Student: How does a binder grip a surface where greasy and aromatic side chains lie among charged ones? The target is the CRISPR-associated exonuclease Cas4 from Thermoproteaceae.

Target: MTYKPTPKDVLELMWCPRYLWYMRHIPLPPTERMLAGKRAEAAAVRRLSAMLKAEPKLVYVDVGWARGVIDAVAKRRSPVEVKLGPRREIYRWQLYAEAYLLANALRMAVYEAYIYYIDRDQLDKYAIGPDELKTGEILLKKAKKVVEGPPPISSKTPKCGYCEYRNICEIAQA

Starting 64-residue minibinder: QRPLTPEVFKYSMKNVEKLRQALSVRGITPSDPKFHKLAMNLLVDNIGLSKKDAEKVLKAFLSQ

Folding the sequences together gives this model.
Amino acid sequence: MTYKPTPKDVLELMWCPRYLWYMRHIPLPPTERMLAGKRAEAAAVRRLSAMLKAEPKLVYVDVGWARGVIDAVAKRRSPVEVKLGPRREIYRWQLYAEAYLLANALRMAVYEAYIYYIDRDQLDKYAIGPDELKTGEILLKKAKKVVEGPPPISSKTPKCGYCEYRNICEIAQA
Amino acid sequence: QRPLTPEVFKYSMKNVEKLRQALSVRGITPSDPKFHKLAMNLLVDNIGLSKKDAEKVLKAFLSQ
Repeated sequence: MTYKPTPKDVLELMWCPRYLWYMRHIPLPPTERMLAGKRAEAAAVRRLSAMLKAEPKLVYVDVGWARGVIDAVAKRRSPVEVKLGPRREIYRWQLYAEAYLLANALRMAVYEAYIYYIDRDQLDKYAIGPDELKTGEILLKKAKKVVEGPPPISSKTPKCGYCEYRNICEIAQA
Repeated sequence: QRPLTPEVFKYSMKNVEKLRQALSVRGITPSDPKFHKLAMNLLVDNIGLSKKDAEKVLKAFLSQ
């Protein structure tokens, strides 16, 4: 059974490689906060589709070795990621992975991508060129290597206090 | 608390094996007291077993 990395895996990789490994090998039930966030994002995508003249449905892409679900596609070729909560620079990496997948699935150039922040009613635009597409590919490959390899060793950081795996992670417990 | 059905038992054993893999790269083997602590945390806090049922699972795991 072959694992296919996703843009969400790239986000988790950039947050903590050991966290990504846990999420794929020791999956925990989703928290109520996670479920509420998913509901809010789904509702926002439906509203936003009319405003952006985007396709009003999730877009599934699979390029053989990697796959993803894109919240919406604007202007026929621009991925849109919807987020509840504050802006975070780390979301850029997820977006680059989505752009790579969409470009390869549609066999089209992707020049722009967006993040819509529900609470702020704000749309951030990202320019996509060859470097951003290559970064998306590299990060998807790195996520695949992490998930298929031994559990990585990570450093303890303040975010470990919020990690869902803190009670079983010896690094978080140190 | 989640009842220890045969399906939950198998799921729990699988996850303890994955935890063993995660801890092994840090040199924490099943004989280490840290292994027992973290495995009990997984079984009780994350999977939701009673302490009694979690001990049953861990004992079964350690006896192969």

Tutor: It has to cover the nonpolar patches without stranding polar groups. All structures and outcomes here are computed predictions, untested by experiment.

Student: Would a mutant with N15S and A22L be preferred over the starting design?

Tutor: No, it is predicted to bind far worse, with no reliable pose. In the binder's first helix, Asn15 originally touches target Ile26, while Ala22 nestles against target Trp21, Tyr22 and Pro151. Leucine may crowd that spot.

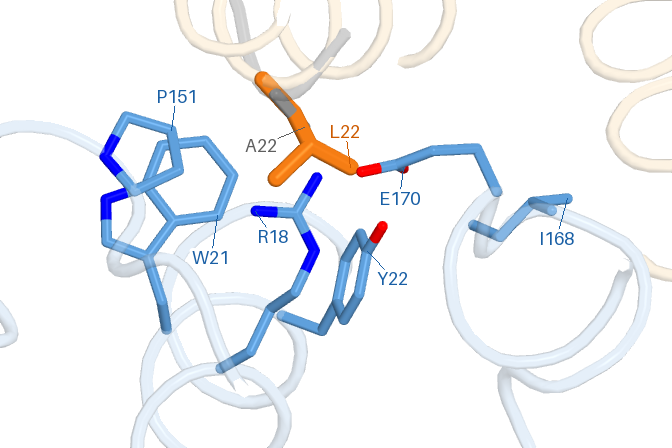
A22L overlaid on the earlier pose near Trp21, Tyr22 and Pro151, with the old side chain gray, the new orange and target residues blue. The close-ups each come from a single predicted structure, whose polar contacts are dashed; the discussion ignores those that don't recur across predictions.

Student: Do A22I and D45H improve binding, or are they a liability?

Tutor: A severe predicted liability, leaving the pose uncertain. Isoleucine adds branched bulk at 22, and histidine replaces a second-helix aspartate that hydrogen-bonds to target Asn167. Either could be responsible.

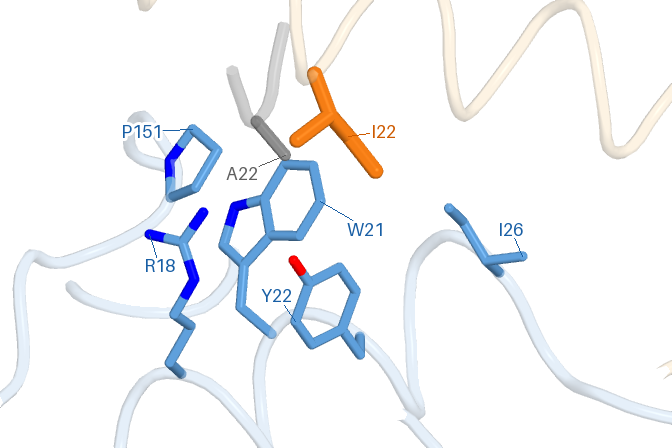
A22I near Arg18, Trp21 and Tyr22.

Student: Tell me whether L38F with N41H raises binding.

Tutor: It sharply lowers predicted binding, and no dependable pose emerges. The binder's Leu38 rests on target Ile168 and Glu170, and its Asn41 hydrogen-bonds to the backbone of target Asn167. Two rings may fit that loop poorly.

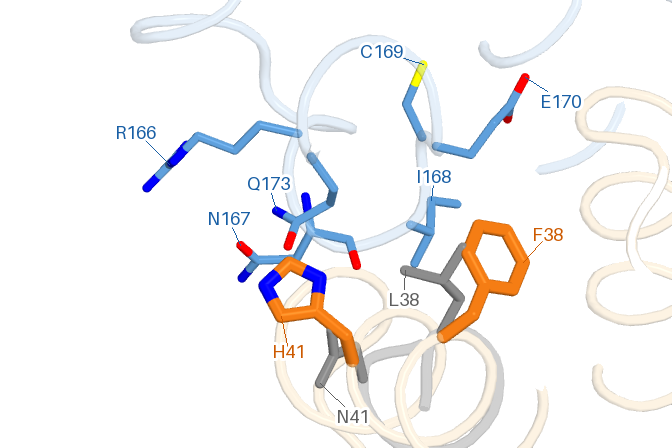
L38F and N41H overlaid on the earlier pose near Asn167 and Ile168.

Student: Are K18L and L23I harmful or helpful?

Tutor: Very harmful, apparently: the model cannot place this mutant confidently. Binder Lys18 hydrogen-bonds to target His25, which leucine's side chain cannot do. Isoleucine also reshapes the position touching target Glu170.

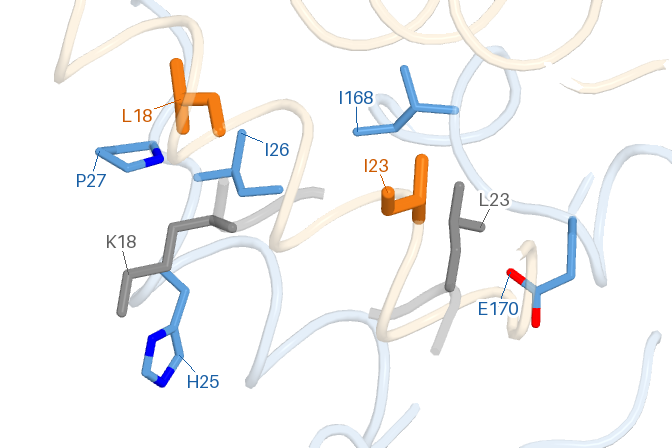
K18L and L23I overlaid on the earlier pose near His25 and Glu170.

Student: What is the expected affinity change for N15H with R26F?

Tutor: An increase, making this the working design. His15 keeps the contact with target Ile26 and adds a hydrogen bond to the Pro27 backbone. Phe26 gives up arginine's salt bridge to target Glu170, but still touches it and Ile153 while reaching Arg18 and Ile171.

Binder Lys34 now pairs with Glu170, and binder Asn46 bonds to the target's Glu164 backbone, although Ala22 and Leu23 lose some packing. Covering nonpolar surface while retaining a salt bridge plausibly helps, but the two substitutions cannot be credited separately.

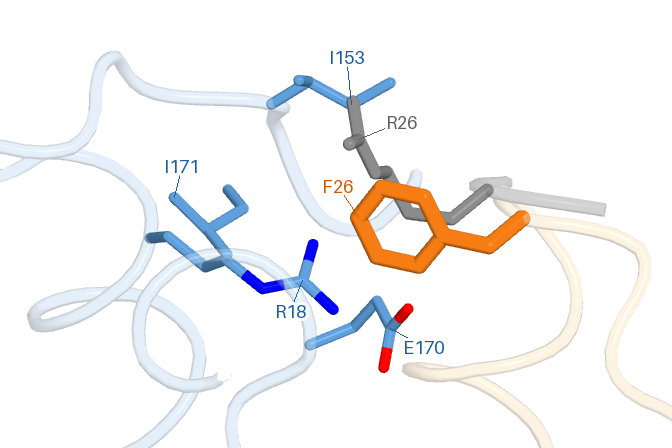
R26F among Arg18, Ile153, Glu170 and Ile171.

Student: Does Y11W improve binding to the target?

Tutor: Yes, in the prediction, so it joins the working design. In the first helix, tyrosine's hydrogen bond to the target's Pro27 backbone gives way to tryptophan lying against Pro29. A broad aromatic face likely suits proline's ring.

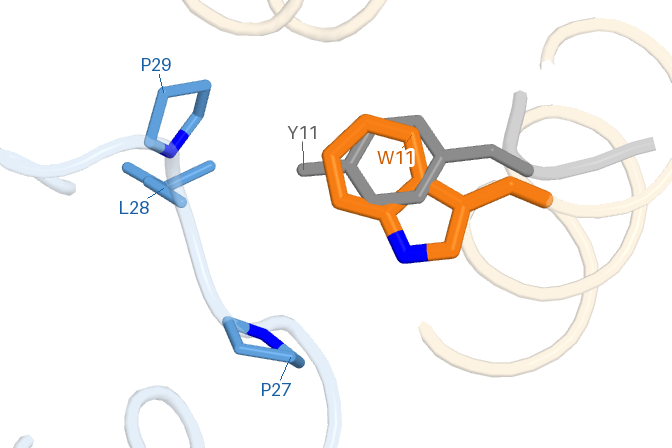
Y11W beside Pro27, Leu28 and Pro29.

Student: Would the F26M, L38N mutant be preferred over the working design?

Tutor: No, its predicted binding is much poorer and its placement unclear. Flexible methionine replaces the ring against target Ile153 and Ile171, and polar asparagine replaces the leucine on target Ile168.

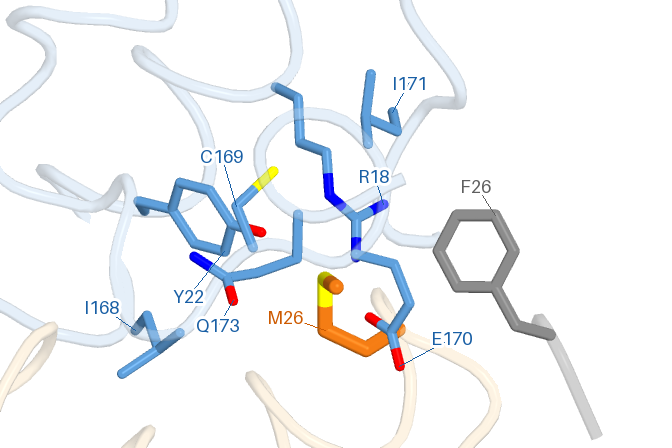
F26M overlaid on the earlier pose near Arg18, Glu170 and Ile171.

Student: Is A22L with L23H an improvement or a liability?

Tutor: A major predicted liability, with no trustworthy pose. Binder Leu23 only grazes the target, whereas Ala22 sits against target Trp21 and bonds through its backbone to Arg18. Crowding at 22 is plausible, though histidine could contribute.

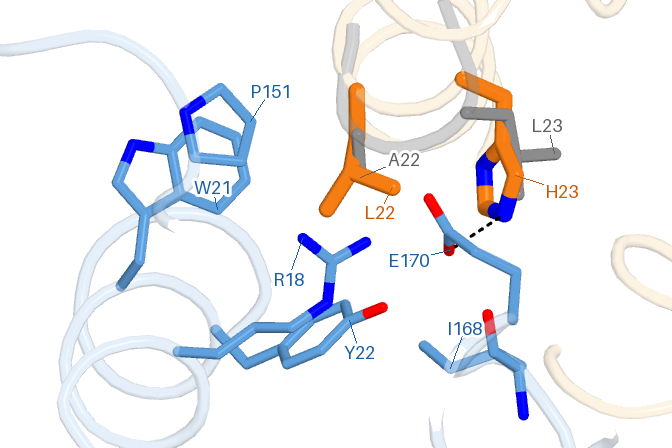
A22L and L23H near Arg18, Trp21 and Glu170.

Student: Does L38N alone raise binding?

Tutor: No, predicted binding drops steeply and the pose becomes uncertain. Target Ile168 seems to need leucine's hydrocarbon cover, which a small polar amide cannot supply. This substitution could explain the F26M, L38N result by itself.

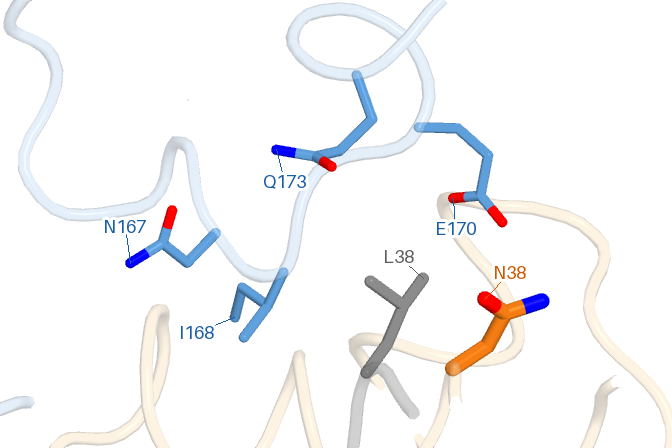
L38N overlaid on the earlier pose near Ile168.

Student: Are L19A and A22F harmful or helpful?

Tutor: Strongly harmful in the model, which finds no settled pose. Binder Leu19 also covers target Ile168, so alanine may leave a gap, while phenylalanine may collide with target Trp21.

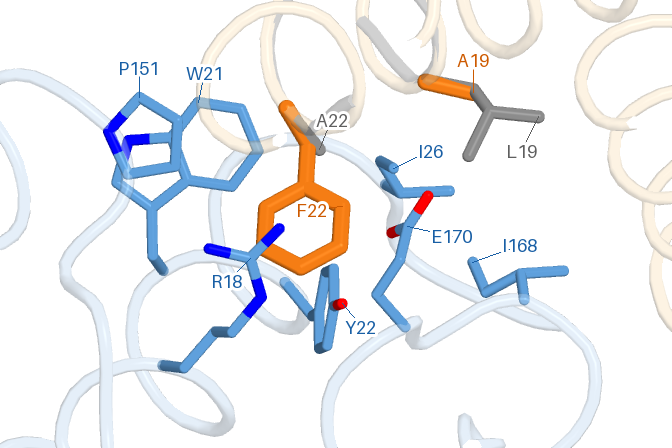
L19A and A22F overlaid on the earlier pose near Ile168 and Trp21.

Student: What affinity change is expected from I47L with K56R?

Tutor: A rise, and both carry forward. Neither original residue touches the target steadily. Leu47, in the second helix, now brushes target Leu28 and Pro29, while Arg56, in the third, still has no steady contact. These contacts hardly explain the gain.

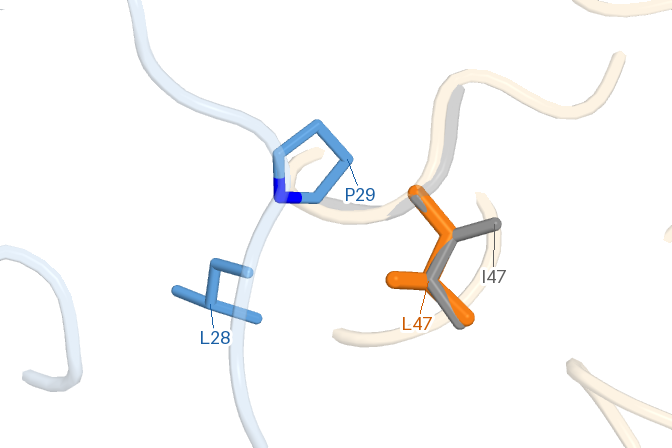
I47L near Leu28 and Pro29.

Student: Do L42A and L47M improve binding?

Tutor: No, predicted binding is far weaker, without a credible pose. Binder Leu42 is another leucine on target Ile168, and shortening it probably opens a cavity. Methionine's effect at the rim cannot be separated out.

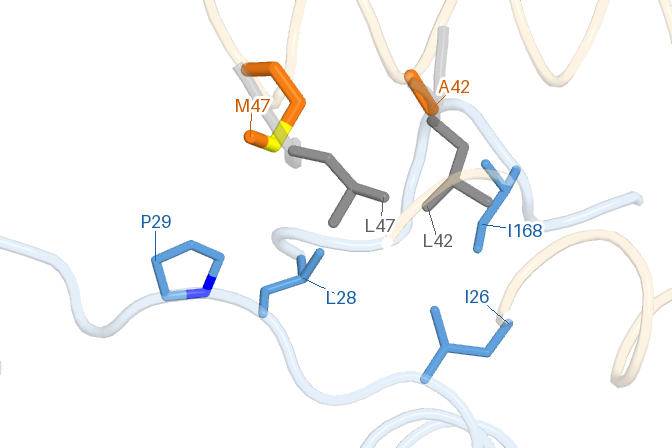
L42A and L47M near Ile168, Leu28 and Pro29.

Student: Would the F26Y mutant be preferred over the working design?

Tutor: No, the working design is predicted to bind far better. Tyrosine touches the same target residues, Arg18, Ile153, Glu170 and Ile171, so the contacts don't explain it. Perhaps the hydroxyl sheds water without finding a hydrogen-bond partner.

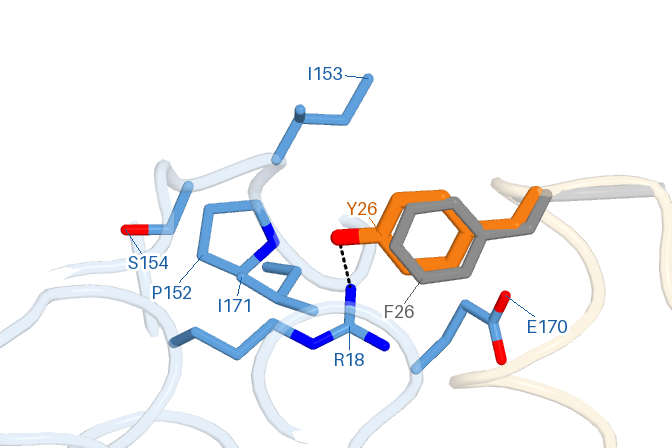
F26Y among Arg18, Ile153, Glu170 and Ile171.

Student: Do I28E and L38P improve binding, or are they a liability?

Tutor: A large computed liability, with the pose unresolved. Ile28, in a binder loop, leans on target Glu170, which could repel a glutamate. Proline may both distort the second helix and uncover target Ile168.

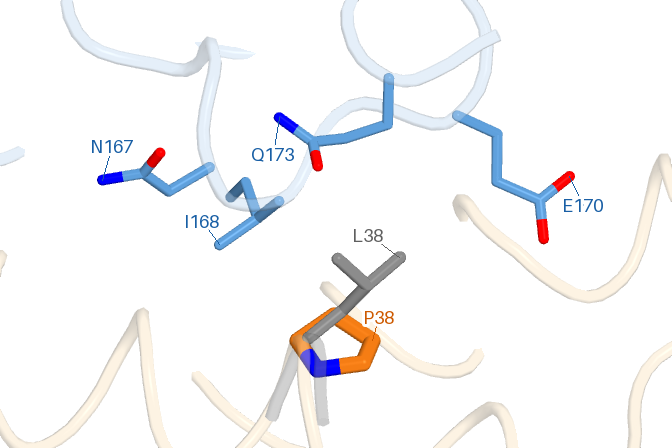
L38P near Ile168 and Glu170.

Student: Tell me whether A22R with L47M raises binding.

Tutor: It lowers predicted binding greatly, and no convincing pose forms. Arginine brings bulk and charge where alanine adjoins target Trp21 and the positive Arg18. Methionine again alters the light contact with target Leu28 and Pro29, so the cause stays ambiguous.

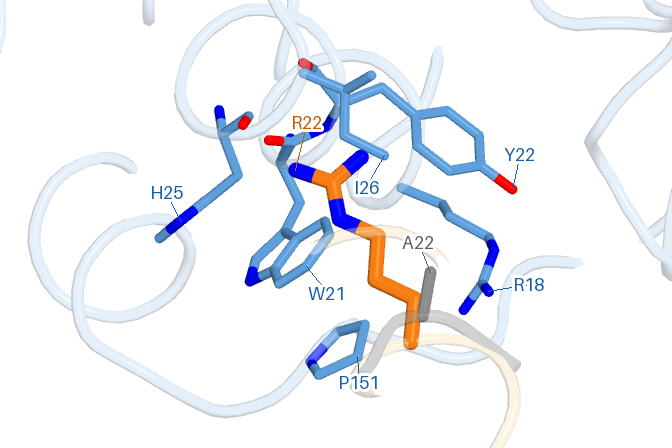
A22R overlaid on the earlier pose near Arg18 and Trp21.

Student: Is H15G harmful or helpful?

Tutor: Very harmful, by the prediction. Glycine loses histidine's packing and hydrogen bond with target Pro27 and scarcely reaches Ile26. Binder Trp11 also loses Pro29, though binder Asp45 regains its bond to Asn167. Histidine appears to anchor this edge, and glycine may loosen the helix too.

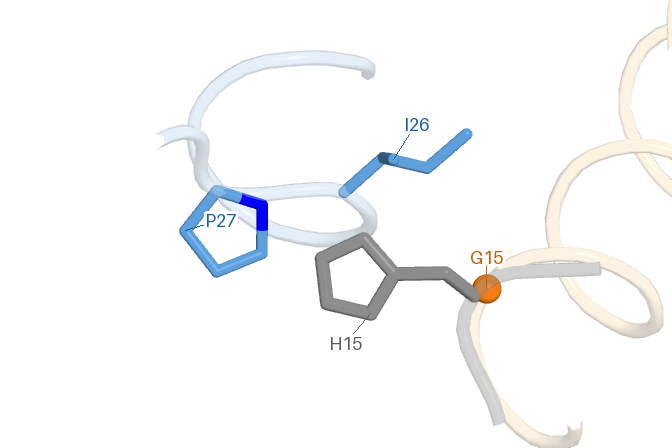
H15G beside Ile26 and Pro27.

Student: What is the expected affinity change for W11F with A22V?

Tutor: A large decrease, with no assured placement. Phenylalanine offers target Pro29 a smaller face than tryptophan does, and even valine may be too wide beside target Trp21.

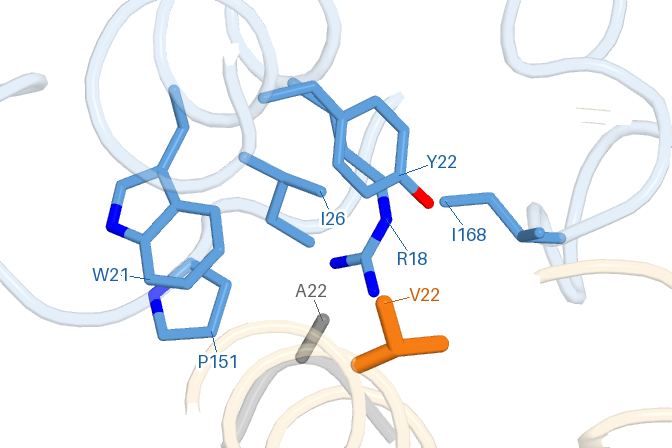
A22V overlaid on the earlier pose near Arg18 and Trp21.

Student: Do L42A and D45N improve binding?

Tutor: No, modelled binding is much worse and the pose doubtful. Binder Asp45 makes only marginal contact with target Asn167, so losing Leu42's cover of target Ile168 seems the likelier cause, though neither is isolated.

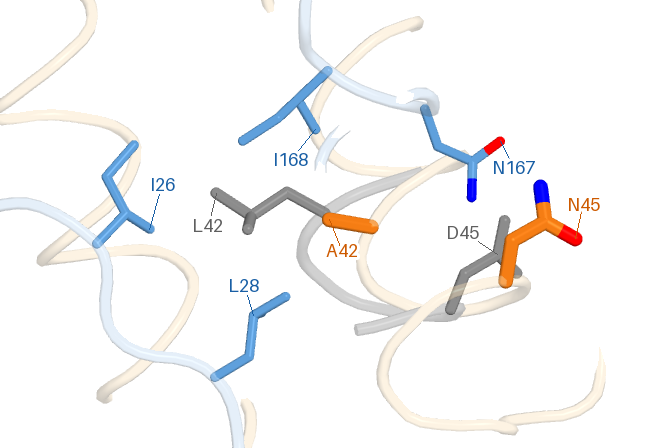
L42A and D45N near Ile168 and Asn167.

Student: Which design comes out best, and what does this target want?

Tutor: The one carrying Y11W, N15H, R26F, I47L and K56R. It is predicted to bind far better than the start, with a confident interface.

Final design: QRPLTPEVFKWSMKHVEKLRQALSVFGITPSDPKFHKLAMNLLVDNLGLSKKDAERVLKAFLSQ

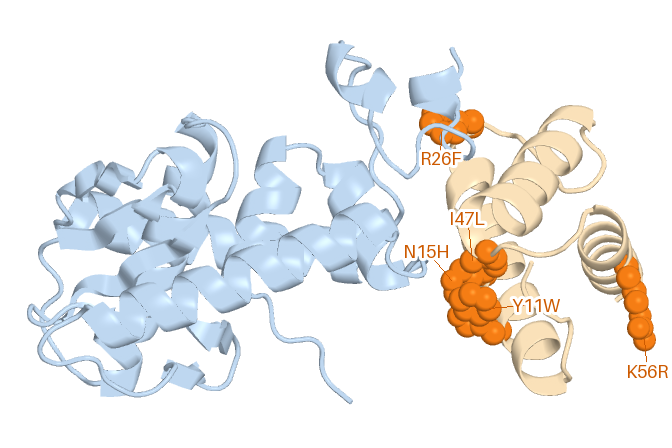
The final complex, with the target pale blue, the binder pale orange and side chains changed from the start as orange spheres.

Tutor: The predictions favor binder leucines at 19, 38 and 42 around target Ile168, and phenylalanine at 26 against Ile153 and Ile171. Along the target's proline-bearing loop, they favor tryptophan at 11 on Pro29 and histidine at 15 bonding to the Pro27 backbone. Polar support comes from binder Lys18, Lys34, Asn41 and Asn46, reaching target His25, Glu170, Asn167 and Glu164 respectively.

They disfavor tyrosine at 26, asparagine at 38 and glycine at 15, each on its own. Enlarging Ala22 or shortening Leu19 or Leu42 also looks unfavorable, though that evidence comes only from paired substitutions.